Reshaping a nanobody against a VirK family protein

The target was a VirK family protein from Brucella intermedia, with this sequence: MRFAILTVLSSLIAISNASAANSATEYSKLQDRLLKGKTTFSIVDLRKCKRKDNTPIVQLEAGFRIDSFRINPGKNPTITYMRNTLSTMPDGTPAIIFLQYQVGQNDMATITFRRLSPVNYTDLEKPRVSECKLGVGLNYYP

The starting nanobody, numbered sequentially along its chain, was: QVQLVESGGGLVQPGRSLRLSCAASGYTVSDYLMAWYRQAPGKQRELVASINIKGRTKYADSVKGRFTISRDNGKNTVYLQMNSLKPEDTAVYYCNVDGYDYWGQGTQVTVSS

The two are predicted to dock like this:
Amino acid sequence: MRFAILTVLSSLIAISNASAANSATEYSKLQDRLLKGKTTFSIVDLRKCKRKDNTPIVQLEAGFRIDSFRINPGKNPTITYMRNTLSTMPDGTPAIIFLQYQVGQNDMATITFRRLSPVNYTDLEKPRVSECKLGVGLNYYP
Amino acid sequence: QVQLVESGGGLVQPGRSLRLSCAASGYTVSDYLMAWYRQAPGKQRELVASINIKGRTKYADSVKGRFTISRDNGKNTVYLQMNSLKPEDTAVYYCNVDGYDYWGQGTQVTVSS
Repeated sequence: MRFAILTVLSSLIAISNASAANSATEYSKLQDRLLKGKTTFSIVDLRKCKRKDNTPIVQLEAGFRIDSFRINPGKNPTITYMRNTLSTMPDGTPAIIFLQYQVGQNDMATITFRRLSPVNYTDLEKPRVSECKLGVGLNYYP
Repeated sequence: QVQLVESGGGLVQPGRSLRLSCAASGYTVSDYLMAWYRQAPGKQRELVASINIKGRTKYADSVKGRFTISRDNGKNTVYLQMNSLKPEDTAVYYCNVDGYDYWGQGTQVTVSS
């Protein structure tokens, strides 16, 4: 019973300090909802995001309830969550559509779109990467 | 900025050939599944041919044996060689990266006497 309580308090203090730094960033609102176990829907319109590097724009709207997430601690903490769906390539080749979200404290998210072979999980094409501003291209709802 | 520009269409007689080009900018065509589609007036857009990242090709039954999809990675360009053209091949032809809802102007192919 020697110091576990102090470690928990230190973690809560760090989260509180991040939330108070700039009057409720979208990141801090999202983190608070997820850590309180509140139902949270993730809605993206990739047409309102910027493509990263030399990848084609993914022109879609997508939404789902965040059923699992990870808070990645450290100097630059992030929230990650993902979804996959069985689908097809335009030519009928079976595929897994994979969407991974990495949300940063600067209210920017990196969204990686991959199409994977359901047979061996190799990339059927180069991953497409978008950067979305929270509150613009990427929004959260109860 | 991603752009796909189709060219090479025209008016030709039945039995003749055309070569369509799809020049891409803003991404590398060999990294993605590339496809040719066509749309005739009053009909739905249909897949004609595709080439995947490993060079494997697929064709619609109506063009198999007559059309060949290829790519030139040095020019970042995808081609559709269309041989033995028929009046039924008359359509606007579109190049697309994996069938997204982003469509350019296309290139008109008209096969008639």

Nothing was measured at the bench: the structures and every effect on binding were a model's predictions.

The first variant changed the binder's T to N at position 28, L to R at 33, D to N at 98 and Y to Q at 100. T28 had no steady partner. L33 rested on target M89, Y100 grazed target R115, and D98 lay against target P90, forming salt bridges with R115 and R128 close to the like-charged E125. Predicted affinity fell sharply. The model could not place this binder reliably, so no contacts could explain the loss.

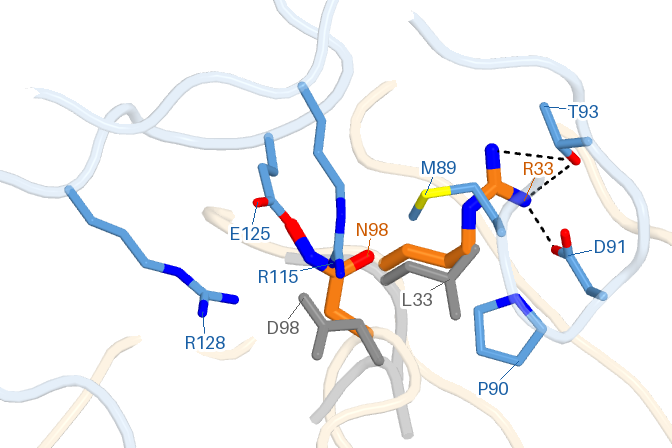
D to N at 98 and L to R at 33 near target M89, R115 and R128, with old side chains gray, new ones orange and target residues blue. Each close-up shows one of several predicted models, with close polar atoms joined by dashes; the discussion ignores those that don't recur across predictions.

Again from the start came S to Q at position 50, D to Q at 98, Y to L at 100 and Y to E at 102. S50 had hydrogen-bonded to target D91, and Y102 had leaned on target Q59. This variant scored far below the start, with no dependable binding geometry. Disturbing several contact points together may have been too much.

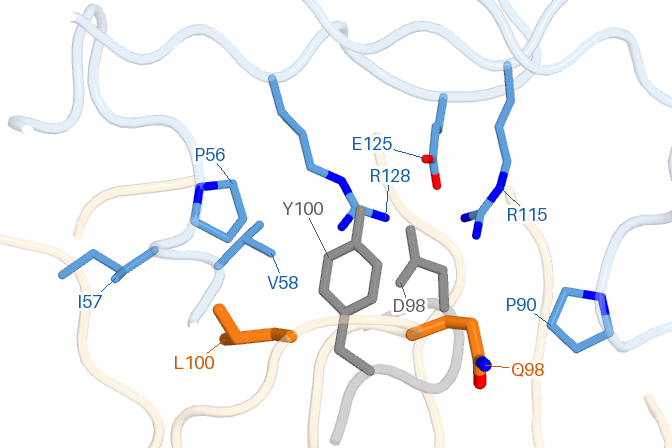
D to Q at 98 and Y to L at 100, beside target P56, R115 and R128.

Next were L to F at position 33, D to A at 98, Y to R at 100 and D to P at 101, where the aspartate had only brushed target Q59. Predicted binding was much weaker. F33 spread across target M89, P90 and D91, but A98 offered only a backbone hydrogen bond to target R115, and contact with target R51 vanished. R100 sat against target V58 and R128, where neighboring positive charges probably repelled.

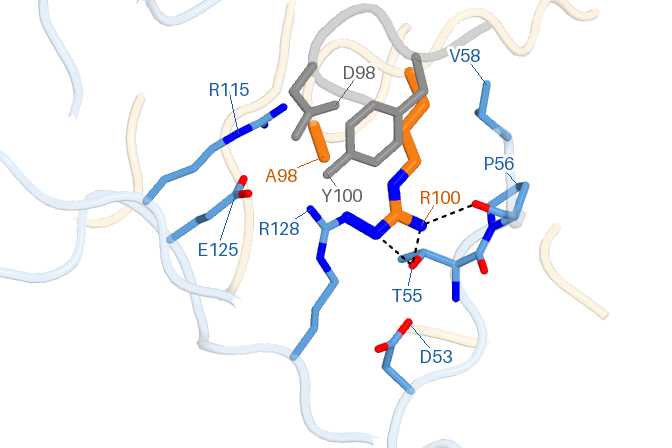
D to A at 98 and Y to R at 100, with target V58, R115 and R128.

Another variant combined R to N at position 56, K to H at 58, D to K at 98 and Y to Q at 102. R56 had no regular contact, while K58 touched target D91 and hydrogen-bonded to T93. The modelled interface deteriorated greatly, leaving the placement uncertain. A lysine facing the target's R115 and R128 was one plausible cause.

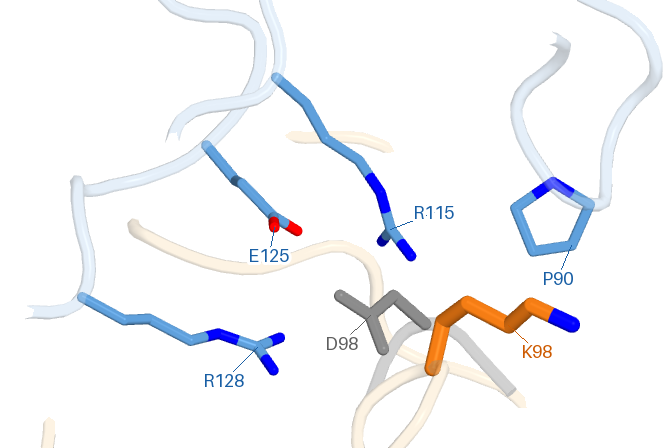
D to K at 98, among target P90, R115, E125 and R128.

Then came T to L at position 28, D to Y at 31, L to D at 33 and I to W at 53. D31 had held target K126 through a salt bridge and backbone pairing, and I53 had lain against target L124 and E125. The variant underperformed badly in silico. No trustworthy complex emerged, though bulky rings and a new acid near target D91 and E125 may have fitted poorly.

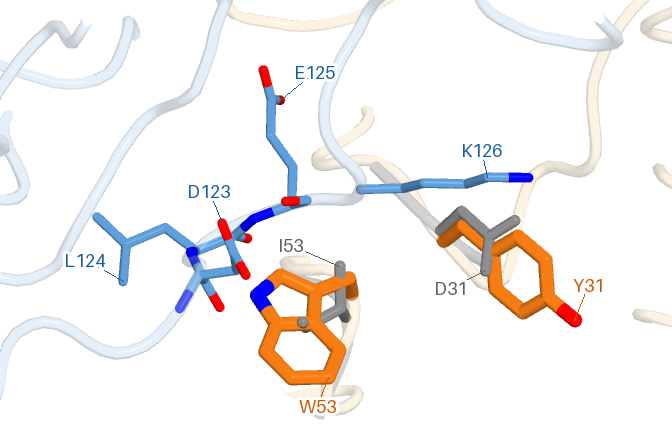
I to W at 53 and D to Y at 31, overlaid on the earlier pose beside target L124, E125 and K126.

The start, still the working design, next received L to A at position 33, I to V at 53, D to S at 98 and D to P at 101. The old residues had met, respectively, the target's M89, its L124 and E125, its arginine pair and, faintly, its Q59. Predicted affinity rose, and all four replacements were carried forward.

A33 now touched target P90 and made a backbone hydrogen bond to E125, which the binder's V53 also contacted. S98 traded the salt bridges for hydrogen bonds to the same arginines. P101 met target V58, and Y100 settled onto target P56 and I57, although some contacts around target D91 were lost. Smaller side chains may have let the loops seat better, and serine may have eased repulsion from target E125, but no replacement was tested alone.

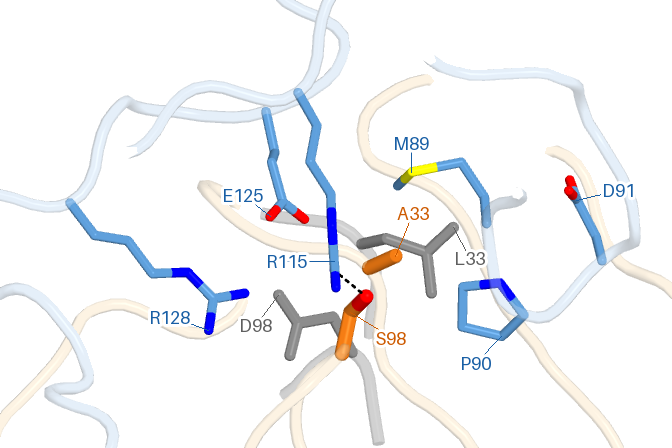
D to S at 98 and L to A at 33, with target P90, R115, E125 and R128.

On this new working design came A to L at position 33, N to T at 52, V to I at 53 and K to G at 54. A33 and V53 had both engaged target E125, N52 had skimmed target D91, and K54 had no lasting partner. The variant scored below the working design. The restored L33 and I53 regained target M89 and L124, but S98 lost its hold on target P90 and R128. Extra bulk may have shifted the CDR3 loop.

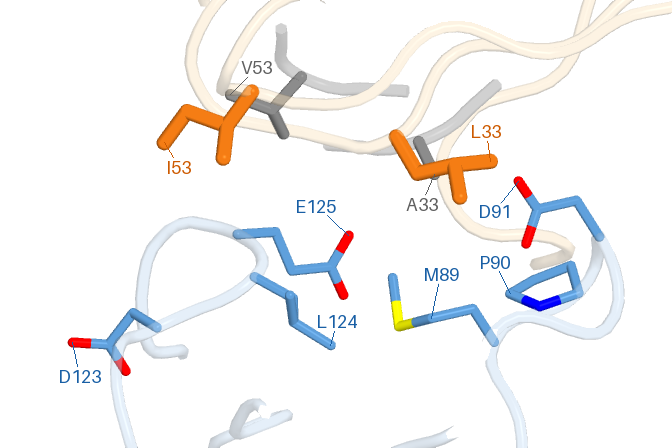
A to L at 33 and V to I at 53, near target M89, D91, L124 and E125.

A pair followed, D to R at position 31 and S to Y at 98, altering the partners of target K126 and of target P90, R115 and R128. Predicted binding was far weaker, and the model found no convincing arrangement. Arginine beside a lysine could have been repelled, and tyrosine was perhaps too large for the serine's space.

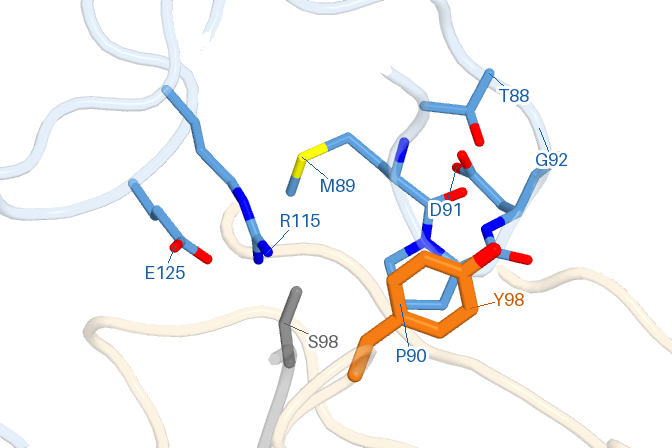
S to Y at 98, superimposed on the earlier pose near target P90, R115 and E125.

Another pair was K to S at position 58 and Y to R at 100. K58 had hydrogen-bonded to the backbone of target D91, and Y100 had covered target P56, I57 and V58. Predicted affinity dropped steeply. S58 still touched target D91 but made no such bond, R100 only grazed target I57, and P101 lost target V58. That nonpolar stretch probably suited an aromatic ring better than a charge.

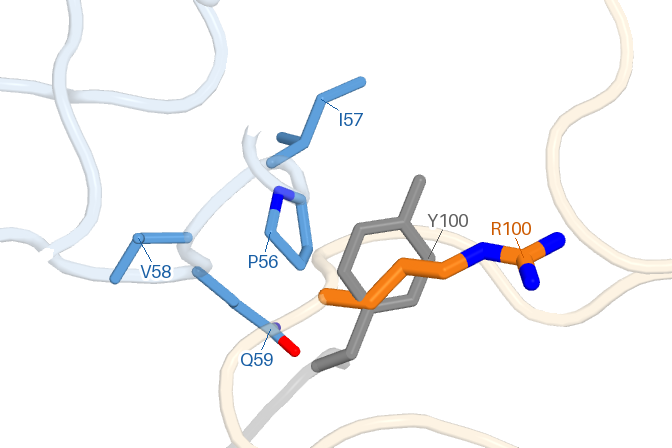
Y to R at 100, alongside target P56, I57, V58 and Q59.

The next variant carried Y to F at position 32, S to N at 50, N to K at 52 and Y to P at 102. Y32 had nestled among target P56, E125, K126 and R128, hydrogen-bonding to the backbone of P127. Y102 had bonded to the backbone of target Q59, while S50 and N52 were marginal contacts. It scored far below the working design and could not be positioned with confidence. Losing the tyrosines' hydrogen bonds may have contributed.

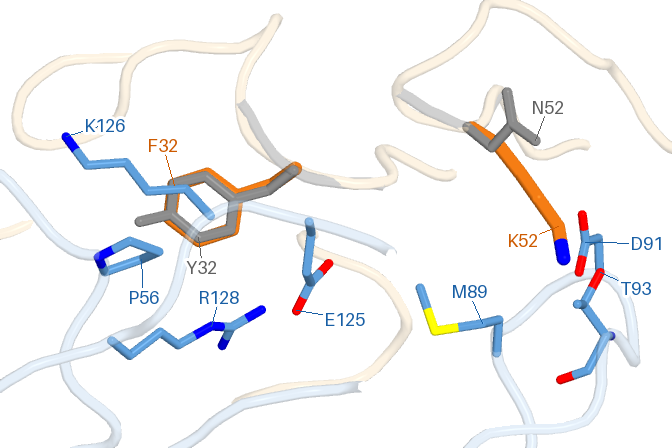
Y to F at 32 and N to K at 52, laid over the earlier pose with target P56, D91 and K126.

Then came Y to F at position 27, Y to M at 32, S to I at 50 and P to S at 101. Both tyrosines had touched target P56, S50 had skimmed target P90 and D91, and P101 had rested on target V58. The modelled interface deteriorated severely. Without a reliable structure, the loss of the ring at 32 was only a suspect.

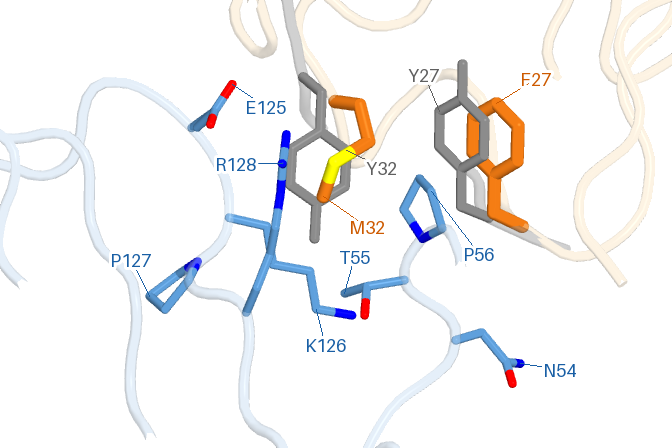
Y to M at 32 and Y to F at 27, near target P56, K126 and P127.

A further variant brought S to L at position 50, K to E at 58, Y to E at 100 and Y to I at 102. The first two sites had faced target D91, and the tyrosines had lined target P56 through Q59. It underperformed heavily in silico, with no settled orientation. Glutamate plausibly suited neither the acidic D91 nor the target's nonpolar stretch.

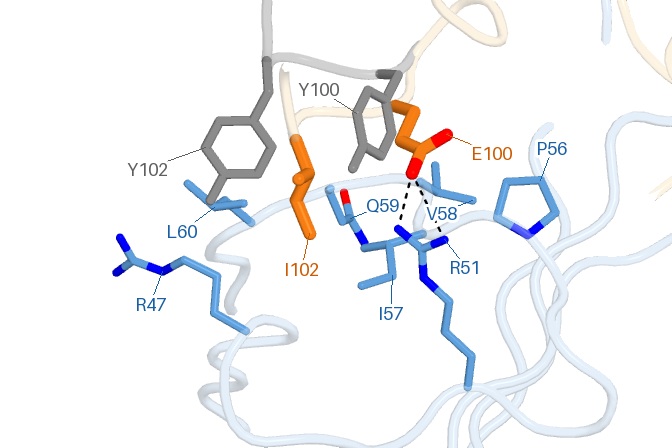
Y to E at 100 and Y to I at 102, along target P56 through L60.

Next were A to Q at position 33, S to A at 50, S to N at 98 and Y to F at 102. The first three had bordered target P90, and Y102 had bonded to target Q59. Predicted binding was weaker. Q33 gained a hydrogen bond to target D91, but N98 lost the one to target R115, and F102 left target Q59 for L60. The gains at 33 apparently did not cover those losses.

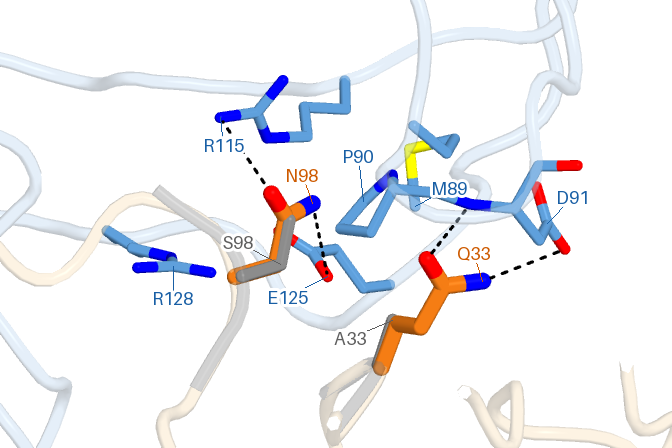
S to N at 98 and A to Q at 33, with target P90, D91 and R115.

The working design then took D to N at position 31, S to T at 98, and Y to V at both 100 and 102. These sites had engaged the target's K126, its arginine pair and its P56 to Q59 stretch. Predicted affinity fell a long way, and the complex was too uncertain to read. Short valines may have failed to reach the surface the tyrosines had covered.

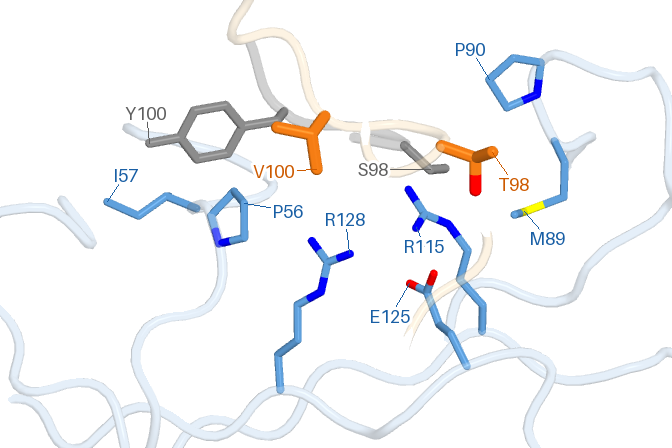
S to T at 98 and Y to V at 100, beside target P56, I57 and R115.

Another variant paired Y to R at position 32 with S to L at 98, both old residues having contacted target R128. It scored far below the working design, and no credible placement appeared. Arginine would have brought positive charge near target K126 and R128, while leucine's side chain could not hydrogen-bond, so either might have hurt.

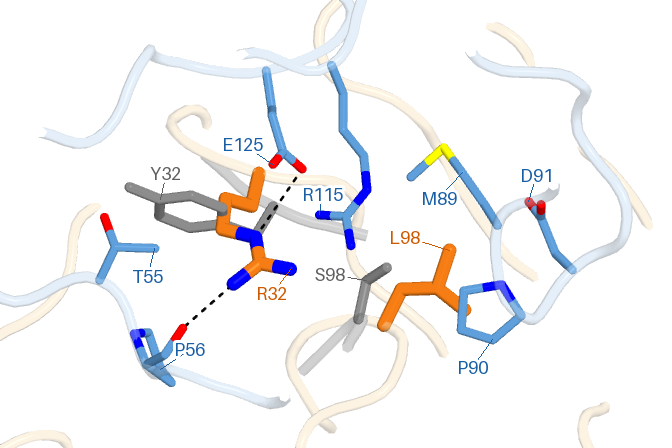
Y to R at 32 and S to L at 98, among target P56, P90, R115 and E125.

Then came G to L at position 26 and P to V at 101. G26 had made a backbone hydrogen bond to target R51, and P101 had lain on target V58. The modelled interface improved greatly, and both replacements were kept. L26 now rested against target I57, and the binder's framework Q3 joined in at target P56 and I57. V101 touched target Q59 and paired with it backbone to backbone, while Y32 lost target R128 and S98 lost target P90. Leucine probably added nonpolar cover, and valine restored a backbone NH that proline lacks, though their contributions were not separated.

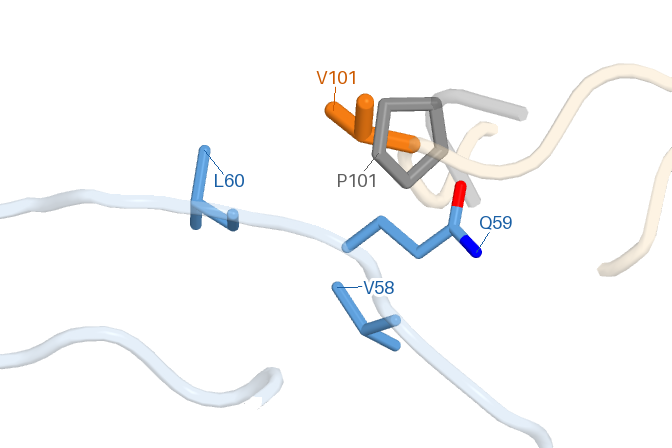
P to V at 101, next to target V58, Q59 and L60.

That variant was the best overall, scoring far above the start with a confidently predicted interface. It carried G to L at position 26, L to A at 33, I to V at 53, D to S at 98 and D to V at 101, giving: QVQLVESGGGLVQPGRSLRLSCAASLYTVSDYAMAWYRQAPGKQRELVASINVKGRTKYADSVKGRFTISRDNGKNTVYLQMNSLKPEDTAVYYCNVSGYVYWGQGTQVTVSS

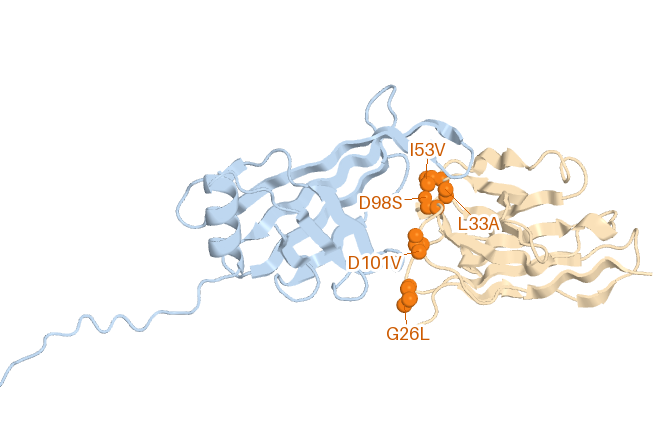
The whole final complex, with the target pale blue, the binder pale orange and side chains that differ from the start as orange spheres.

So what did this target want from a binder? The predictions favored nonpolar and aromatic cover along its P56 to Q59 loop, supplied by the binder's L26, Y27, Y100, V101 and Y102, with hydrogen bonds to the loop's backbone from Q3 and V101. They favored an acidic D31 against target K126, and tyrosines at 32 and 100 bridging from target P56 to E125. They also favored small residues at binder positions 33 and 53, a lysine at 58 reaching target D91, and a small, neutral hydrogen-bonding serine at 98 between target R115 and E125.

They disfavored bulk at binder positions 33 and 98, positive charge facing the target's R115, K126 or R128, and giving up the tyrosines at 32, 100 or 102. Because replacements always came in groups, each of these preferences remained an inference from predicted combinations.